Side-chain changes in a minibinder against a PASTA domain protein

The target is a PASTA domain-containing protein from the Mycobacteriaceae. Its binding site is a patch of β-strands and adjoining loops, which the binder, a 72-residue miniprotein, meets with two helices and a loop.

Target sequence: MRKHMVAAVATTSAFLAAMTGLAGPAAAADDEWVMPDVRGEVLDAAVSDVQSVVGDVELDLRFVPRDYNQQVYNLTNWAVCATSPRPEGEISQETKRVIFSLRRLNEEC

Starting binder sequence: SEESDDEFIRIMAERFWFALERQGIESEAGIQAALEIFMEFFLPSLRKKARKVLEETIEEYKKEVKRRRAQQ

Backbone model:
Amino acid sequence: MRKHMVAAVATTSAFLAAMTGLAGPAAAADDEWVMPDVRGEVLDAAVSDVQSVVGDVELDLRFVPRDYNQQVYNLTNWAVCATSPRPEGEISQETKRVIFSLRRLNEEC
Amino acid sequence: SEESDDEFIRIMAERFWFALERQGIESEAGIQAALEIFMEFFLPSLRKKARKVLEETIEEYKKEVKRRRAQQ
């Protein structure tokens, strides 16, 4: 209807100024999410590294232990064998899915 | 790289074999159900190659099951 929304533009500008403070980049993270190479890492560290790529976004993390029925509770007990997406591949912003093929620390992949 | 995708597929095929073996899945219906569960772990771009590898894995698994039964 009318263009009395010039104040809304100023409100948006104030929001952008606040983004330059401390909270800003998370809302503007439309850049490609590049999967880091975390193969060989303890799973706890690997998840932290992958999470840091996407900031505060909640990822859909899937764990595939060597034995199909094993439970992955303590992330410090597992190491990464392989990932999907691959190292340097793109994490989908639509699915947000990252899959870790895992081994126990005393196993081979 | 394409080599990393192949490594992922190979590892998942080994996980698939181990899952079948550990759970004692030997029927055609059980093997096919397990295959479809494992196919959900692959990106769409990998599914054709992954399915080929997993189907080859099934054929080797069936041979192994037959060999073990013959030793009893």

The strands carry target residues Val64, Pro65, Cys81 to Ser84, Arg97, Ile99 and Ser101, while the loops supply Arg66 to Asn69, Pro85 and Arg86. All structures and effects on binding are a prediction model's estimates, plausible but unmeasured. Each trial changes the binder and is compared with the template, meaning the best design so far.

Trial 1. R15V+E40Y alters both binder helices. Arg15, in helix 1, lies against target Pro65 and the like-charged Arg66 and hydrogen-bonds to the backbone of Leu102, while Glu40, in helix 2, grazes target Arg97. The pair is predicted to diminish binding. The variant cannot be placed reliably on the target, and neither change can be blamed separately.

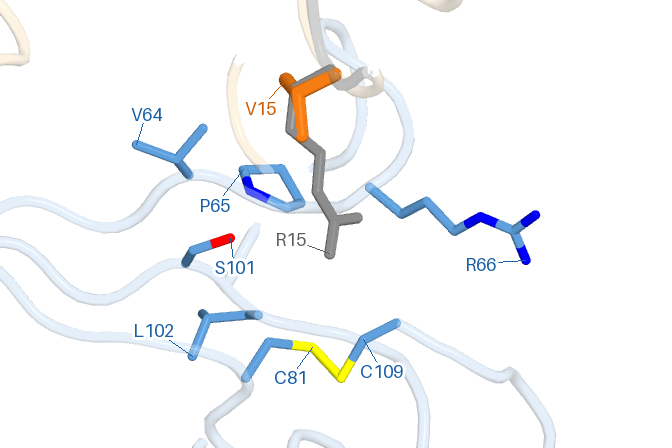
R15V laid onto the template's pose, with the old side chain in gray, the new one in orange and target residues, including Pro65, Arg66 and Leu102, in blue. Each close-up shows one of several predicted models, with close polar atoms joined by dashes; some don't hold up in repeat predictions, and the text doesn't count them.

Trial 2. F18R puts a cation in place of a helix 1 ring that rests on target Arg66 and Asp67. Predicted binding is about the same, and the template stays. Arg18 forms a salt bridge with Asp67 but also sits near the positive Arg66, so attraction and repulsion may cancel.

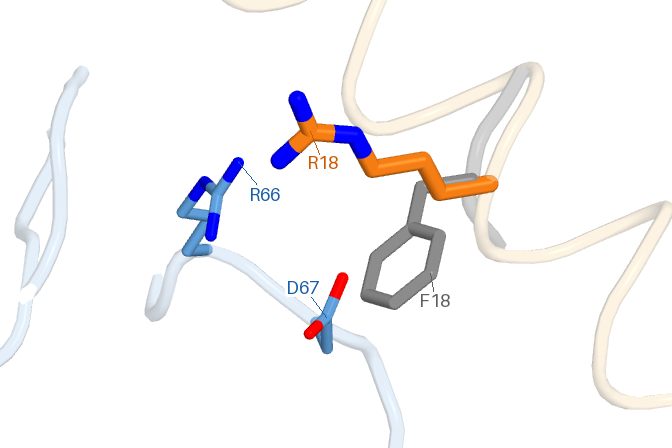
F18R beside target Arg66 and Asp67.

Trial 3. D5Q+F8L changes the beginning of helix 1, where Asp5 forms a salt bridge with target Arg86 and Phe8 covers target Ala82, Thr83, Ser84 and Ile99. The variant is expected to be a weaker binder. Its position on the target is uncertain, and the cost could come from losing the charge, the ring or both.

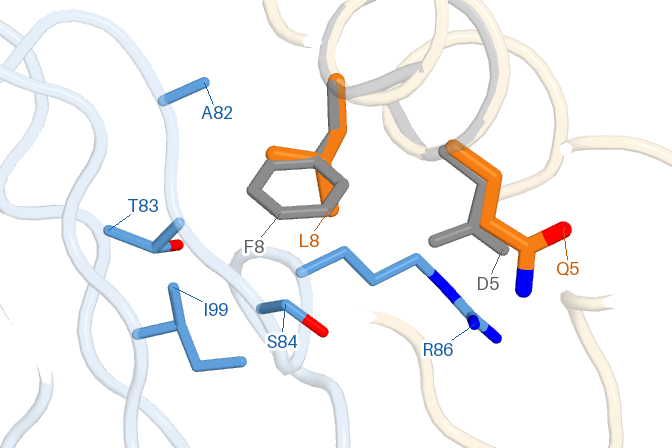
D5Q+F8L laid onto the template's pose, with target Ala82, Thr83, Ser84, Arg86 and Ile99.

Trial 4. Q23Y replaces a helix 1 glutamine that leans on target Tyr68 with a larger, aromatic residue. Predicted binding is weaker. The ring may be too bulky for this spot, though there is no dependable model of the complex to show it.

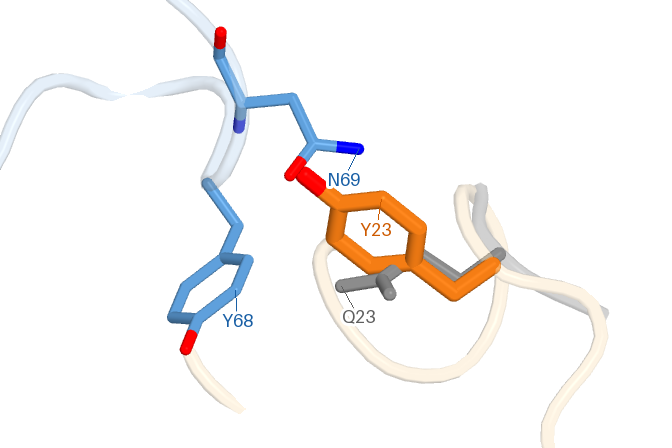
Q23Y laid onto the template's pose, near target Tyr68 and Asn69.

Trial 5. F41L shrinks a helix 2 residue whose ring lies on target Val64 and Ile99. The change is predicted to boost binding greatly and enters the template. Leu41 only brushes target Arg62, Val64, Arg97 and Ile99. Elsewhere, binder Arg15 gains packing and a backbone hydrogen bond at Val64, and target Tyr68 trades contact with binder Ala19 and Phe38 for Arg22. The smaller hydrophobe probably lets the helices settle more favorably.

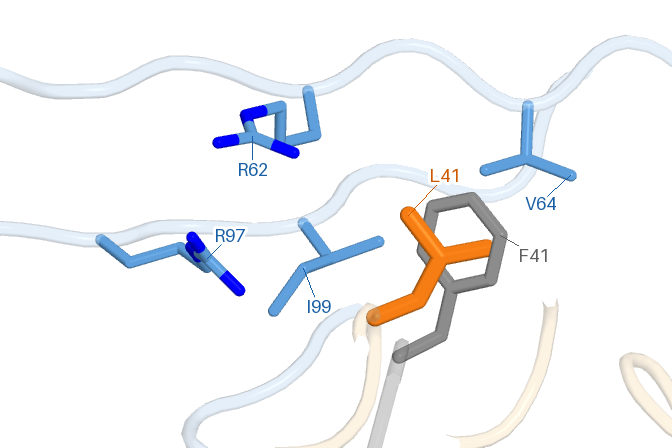
F41L among target Arg62, Val64, Arg97 and Ile99.

Trial 6. F38W enlarges a helix 2 ring that has no consistent contact with the target in the current template. The variant is far superior by the score, so Trp38 is carried forward with Leu41. The indole reaches target Val64, suggesting that its extra span covers nonpolar surface that phenylalanine leaves open.

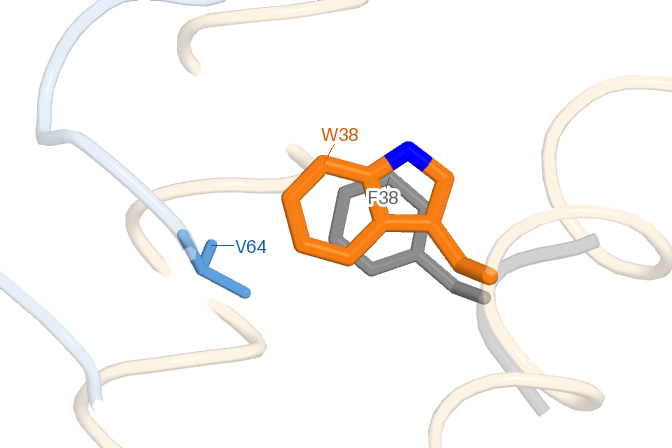
F38W next to target Val64.

Trial 7. E14H removes a negative charge from helix 1, where Glu14 makes only glancing contact with target Cys109. Predicted binding is essentially unchanged, and Glu14 stays. His14 finds no regular partner, as suits a position at the rim. Binder Arg15 loses its hydrogen bond to the backbone of target Val64 without evident cost.

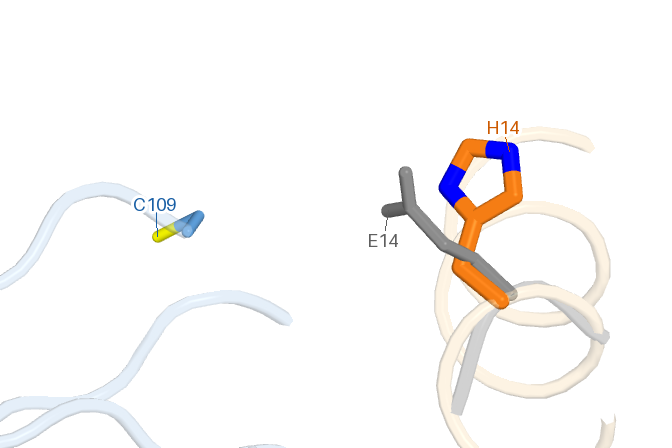
E14H near target Cys109.

Trial 8. L41Y installs a phenol ring in place of Leu41, whose backbone now hydrogen-bonds to target Arg97. This is predicted to diminish binding. Tyr41 contacts target Val64 and Ile99, as phenylalanine does, but binder Glu40 loses its backbone bond to Arg97, and binder Leu43 leaves target Ser84 and Pro85. An aromatic ring here seems to make its own contacts at its neighbors' expense.

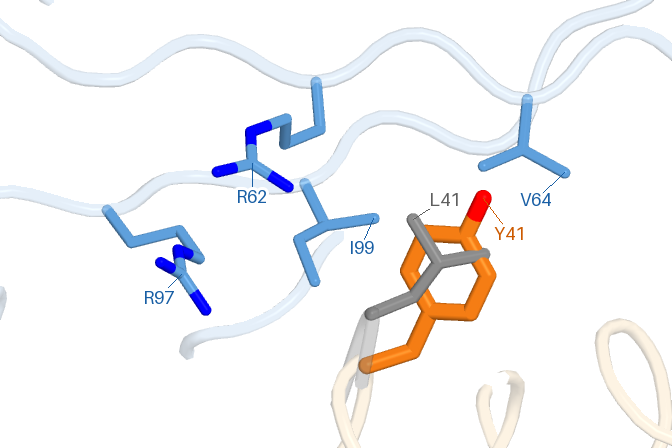
L41Y with target Arg62, Val64, Arg97 and Ile99.

Trial 9. R15Q shortens and neutralizes Arg15, which hydrogen-bonds to the backbones of target Val64 and Leu102 and lies along Pro65, Arg66 and Ser101. Predicted binding is much weaker. Gln15 retains only the contact with Arg66. Although polar, glutamine apparently has the wrong reach or geometry to bond with the target backbone.

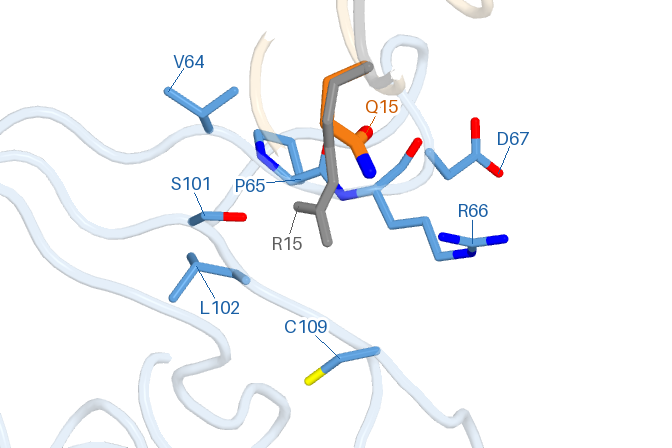
R15Q facing target Val64, Pro65, Arg66, Ser101 and Leu102.

Trial 10. M12I exchanges a flexible helix 1 side chain resting on target Val64 for a β-branched one. The result is expected to be a much weaker binder. Ile12 still touches Val64, but binder Leu41 loses its backbone bond to target Arg97, and binder Leu43 parts from target Ser84 and Arg97. Branching close to the helix may disturb how the binder sits.

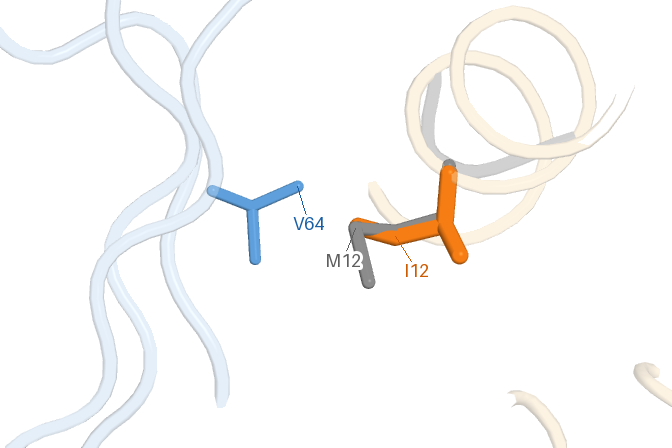
M12I against target Val64.

Trial 11. Q23W places an indole where Gln23 meets target Tyr68. The variant is inferior by the score. Trp23 holds no lasting contact, and hydrogen bonds from binder Arg15 to target Val64 and from binder Leu41 to target Arg97 disappear. Together with Q23Y, this suggests that large rings fit poorly here.

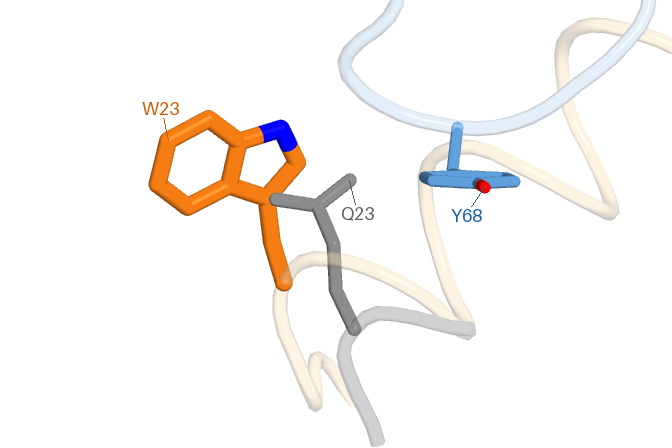
Q23W beside target Tyr68.

Trial 12. R15Y+E40W introduces two aromatic residues. In the template, Arg15 bonds to the backbones of target Val64 and Leu102, and the backbone of Glu40 bonds to target Arg97. Together the changes are predicted to diminish binding sharply. Tyr15 packs broadly and keeps the Leu102 bond, but Trp40 merely skims Arg97, which loses its bonds to binder positions 40 and 41. That loss may matter, though this trial cannot separate the two changes.

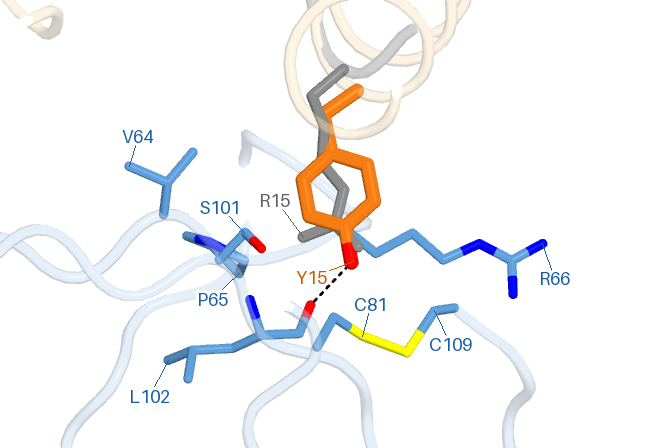
R15Y among target Val64, Pro65, Arg66, Ser101 and Leu102.

Trial 13. L41E brings a carboxylate to the position where the leucine backbone bonds to target Arg97. Predicted binding is far weaker. Glu41 forms a salt bridge with target Arg62, while binder Leu43 loses touch with target Ser84 and Arg97. The ion pair probably cannot repay the cost of holding a charge near the target's nonpolar Val64 and Ile99.

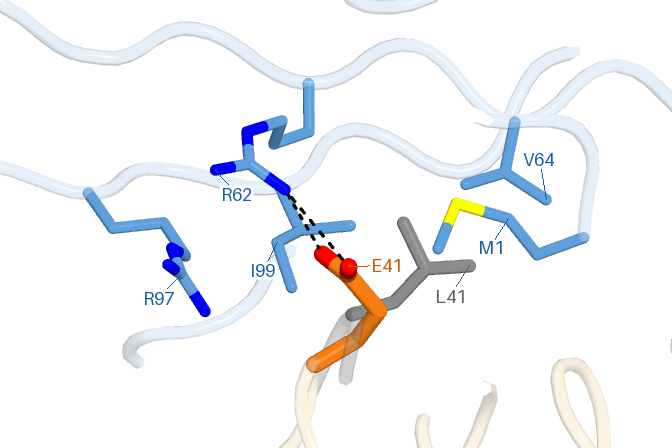
L41E with target Arg62, Val64, Arg97 and Ile99.

Trial 14. F8I substitutes a branched aliphatic group for the ring covering target Ala82, Thr83, Ser84 and Ile99. The variant is far inferior by the score, and no trustworthy pose emerges. A broad, flat ring seems to suit this stretch of strand, a reading that also fits trial 3.

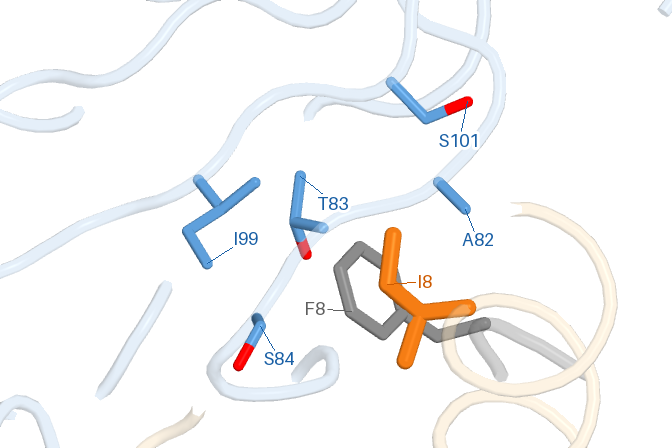
F8I over target Ala82, Thr83, Ser84 and Ile99.

Trial 15. E40W now comes alone, replacing the glutamate whose backbone bonds to target Arg97. It is predicted to diminish binding greatly. Trp40 keeps that bond, but neighboring Leu41 loses its own. Added bulk, or the loss of a negative charge near Arg97, may be responsible. Since E40W is so costly by itself, trial 12 says little about Tyr15.

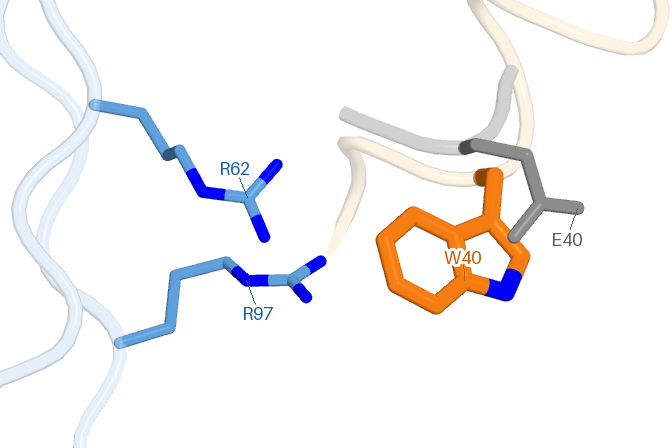
E40W near target Arg62 and Arg97.

Trial 16. R22Y replaces a helix 1 arginine that pairs with target Asp67 and leans on Tyr68. Predicted binding hardly moves, and the template is retained. Tyr22 lies against target Tyr68 and Asn69, and binder Gln23 gains a hydrogen bond to Tyr68. These gains may offset the loss of the salt bridge and of hydrogen bonds elsewhere.

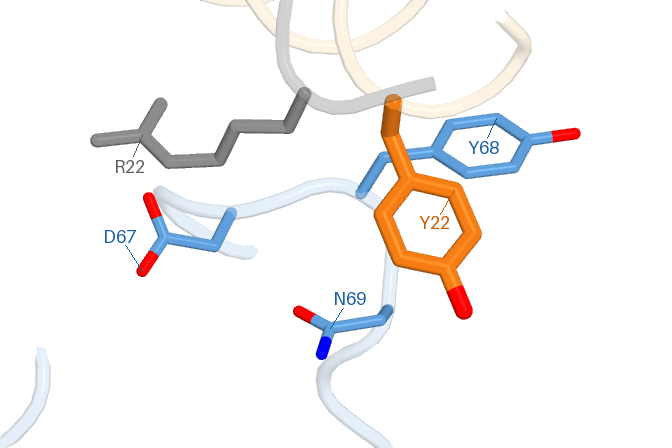
R22Y alongside target Asp67, Tyr68 and Asn69.

Trial 17. L43K adds a charge to the binder loop, where Leu43 nestles against target Ser84, Pro85, Arg97 and Ile99. The variant is expected to be a weaker binder. Lys43 gives up that packing and lies close to target Arg86, so lost nonpolar contact and charge repulsion probably both contribute.

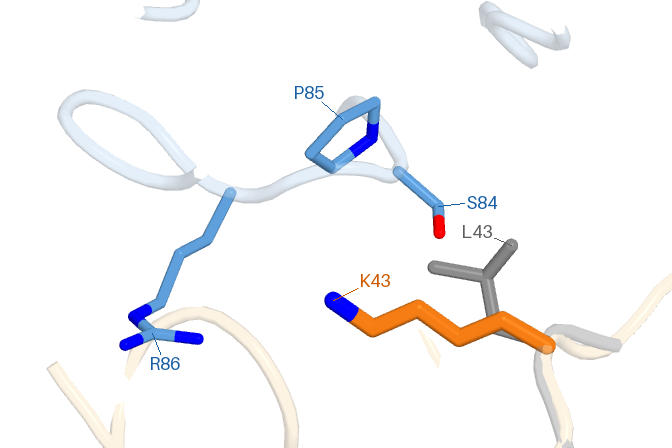
L43K with the template laid onto the variant's pose, near target Ser84, Pro85 and Arg86.

Trial 18. I11L+R15S changes successive turns of helix 1. Ile11 scarcely reaches target Ala82 and Ser101, while Arg15 bonds to the backbones of target Val64 and Leu102 and lies against Arg66. Predicted binding is stronger, and both changes join the template. Leu11 fits against target Cys81 and Ser101, Ser15 hydrogen-bonds to the backbones of target Pro65 and Arg66, and binder Glu14 gains a salt bridge with Arg66. Serine may preserve backbone bonding while removing a like charge, and leucine may pack better, but neither is tested alone.

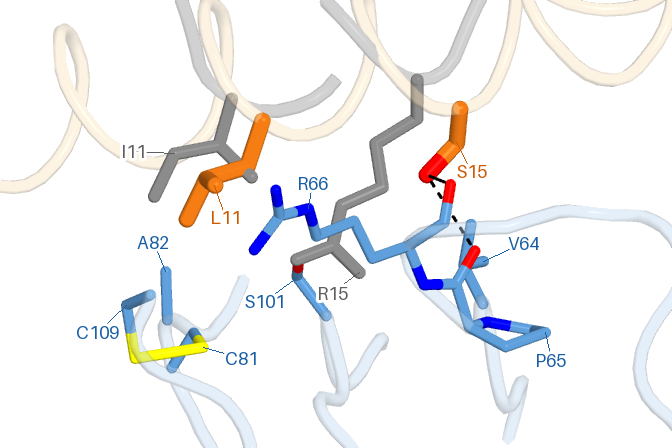
I11L+R15S with target Pro65, Arg66, Cys81 and Ser101.

Trial 19. E14K reverses the charge of Glu14, which now rests on target Arg66 and forms a salt bridge with it. The variant is level with the template by the score and is not adopted. Lys14 still lies along Arg66 and hydrogen-bonds to the backbone of target Cys109, which binder Leu11 also reaches. The new contacts may compensate for the missing ion pair.

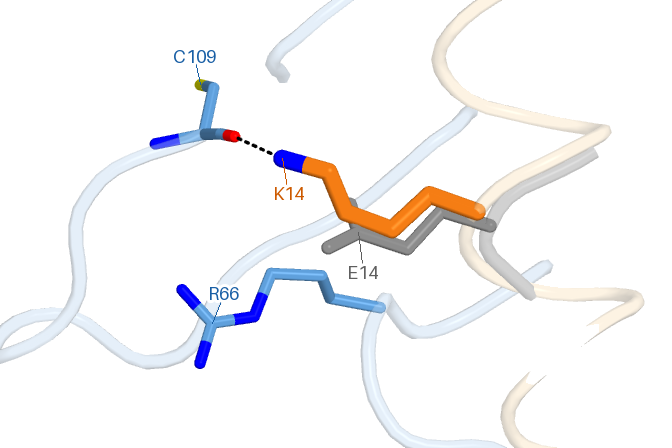
E14K near target Arg66 and Cys109.

The best design is that of trial 18, which carries I11L+R15S+F38W+F41L. It is expected to be a much stronger binder than the starting design, and its interface is modelled with confidence.

Final binder sequence: SEESDDEFIRLMAESFWFALERQGIESEAGIQAALEIWMELFLPSLRKKARKVLEETIEEYKKEVKRRRAQQ

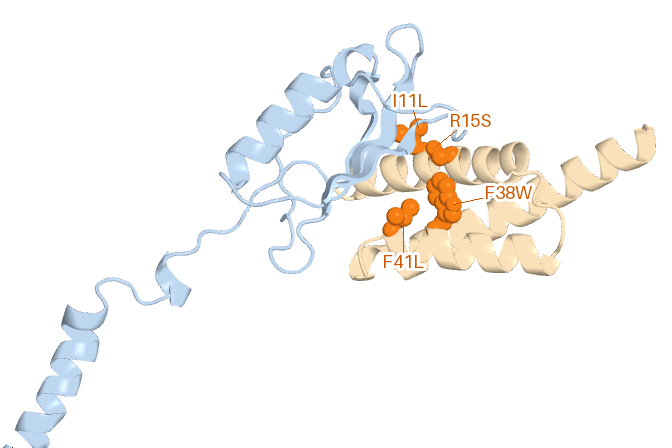
The final complex, with the target in pale blue, the binder in pale orange and the side chains that differ from the start as orange spheres.

The predictions favor a binder that covers the target's strands with well-matched hydrophobic side chains. These are a flat phenylalanine at position 8 over target Ala82 to Ser84, a flexible methionine at 12 and a tryptophan at 38 on target Val64, a leucine at 41 by target Ile99, and another at 43 on target Pro85. Position 15 does best when it hydrogen-bonds to the target backbone, with serine preferred in the company of Leu11.

Around this core, the favored design pairs binder Asp5, Glu14 and Arg22 with target Arg86, Arg66 and Asp67, respectively, and offers the backbone of Glu40 to target Arg97. Binder positions 14, 18 and 22 tolerate the alternatives tried. The predictions argue against isoleucine at 8 or 12, glutamine at 15, large rings at 23, 40 or 41, a negative charge at 41 and a positive one at 43.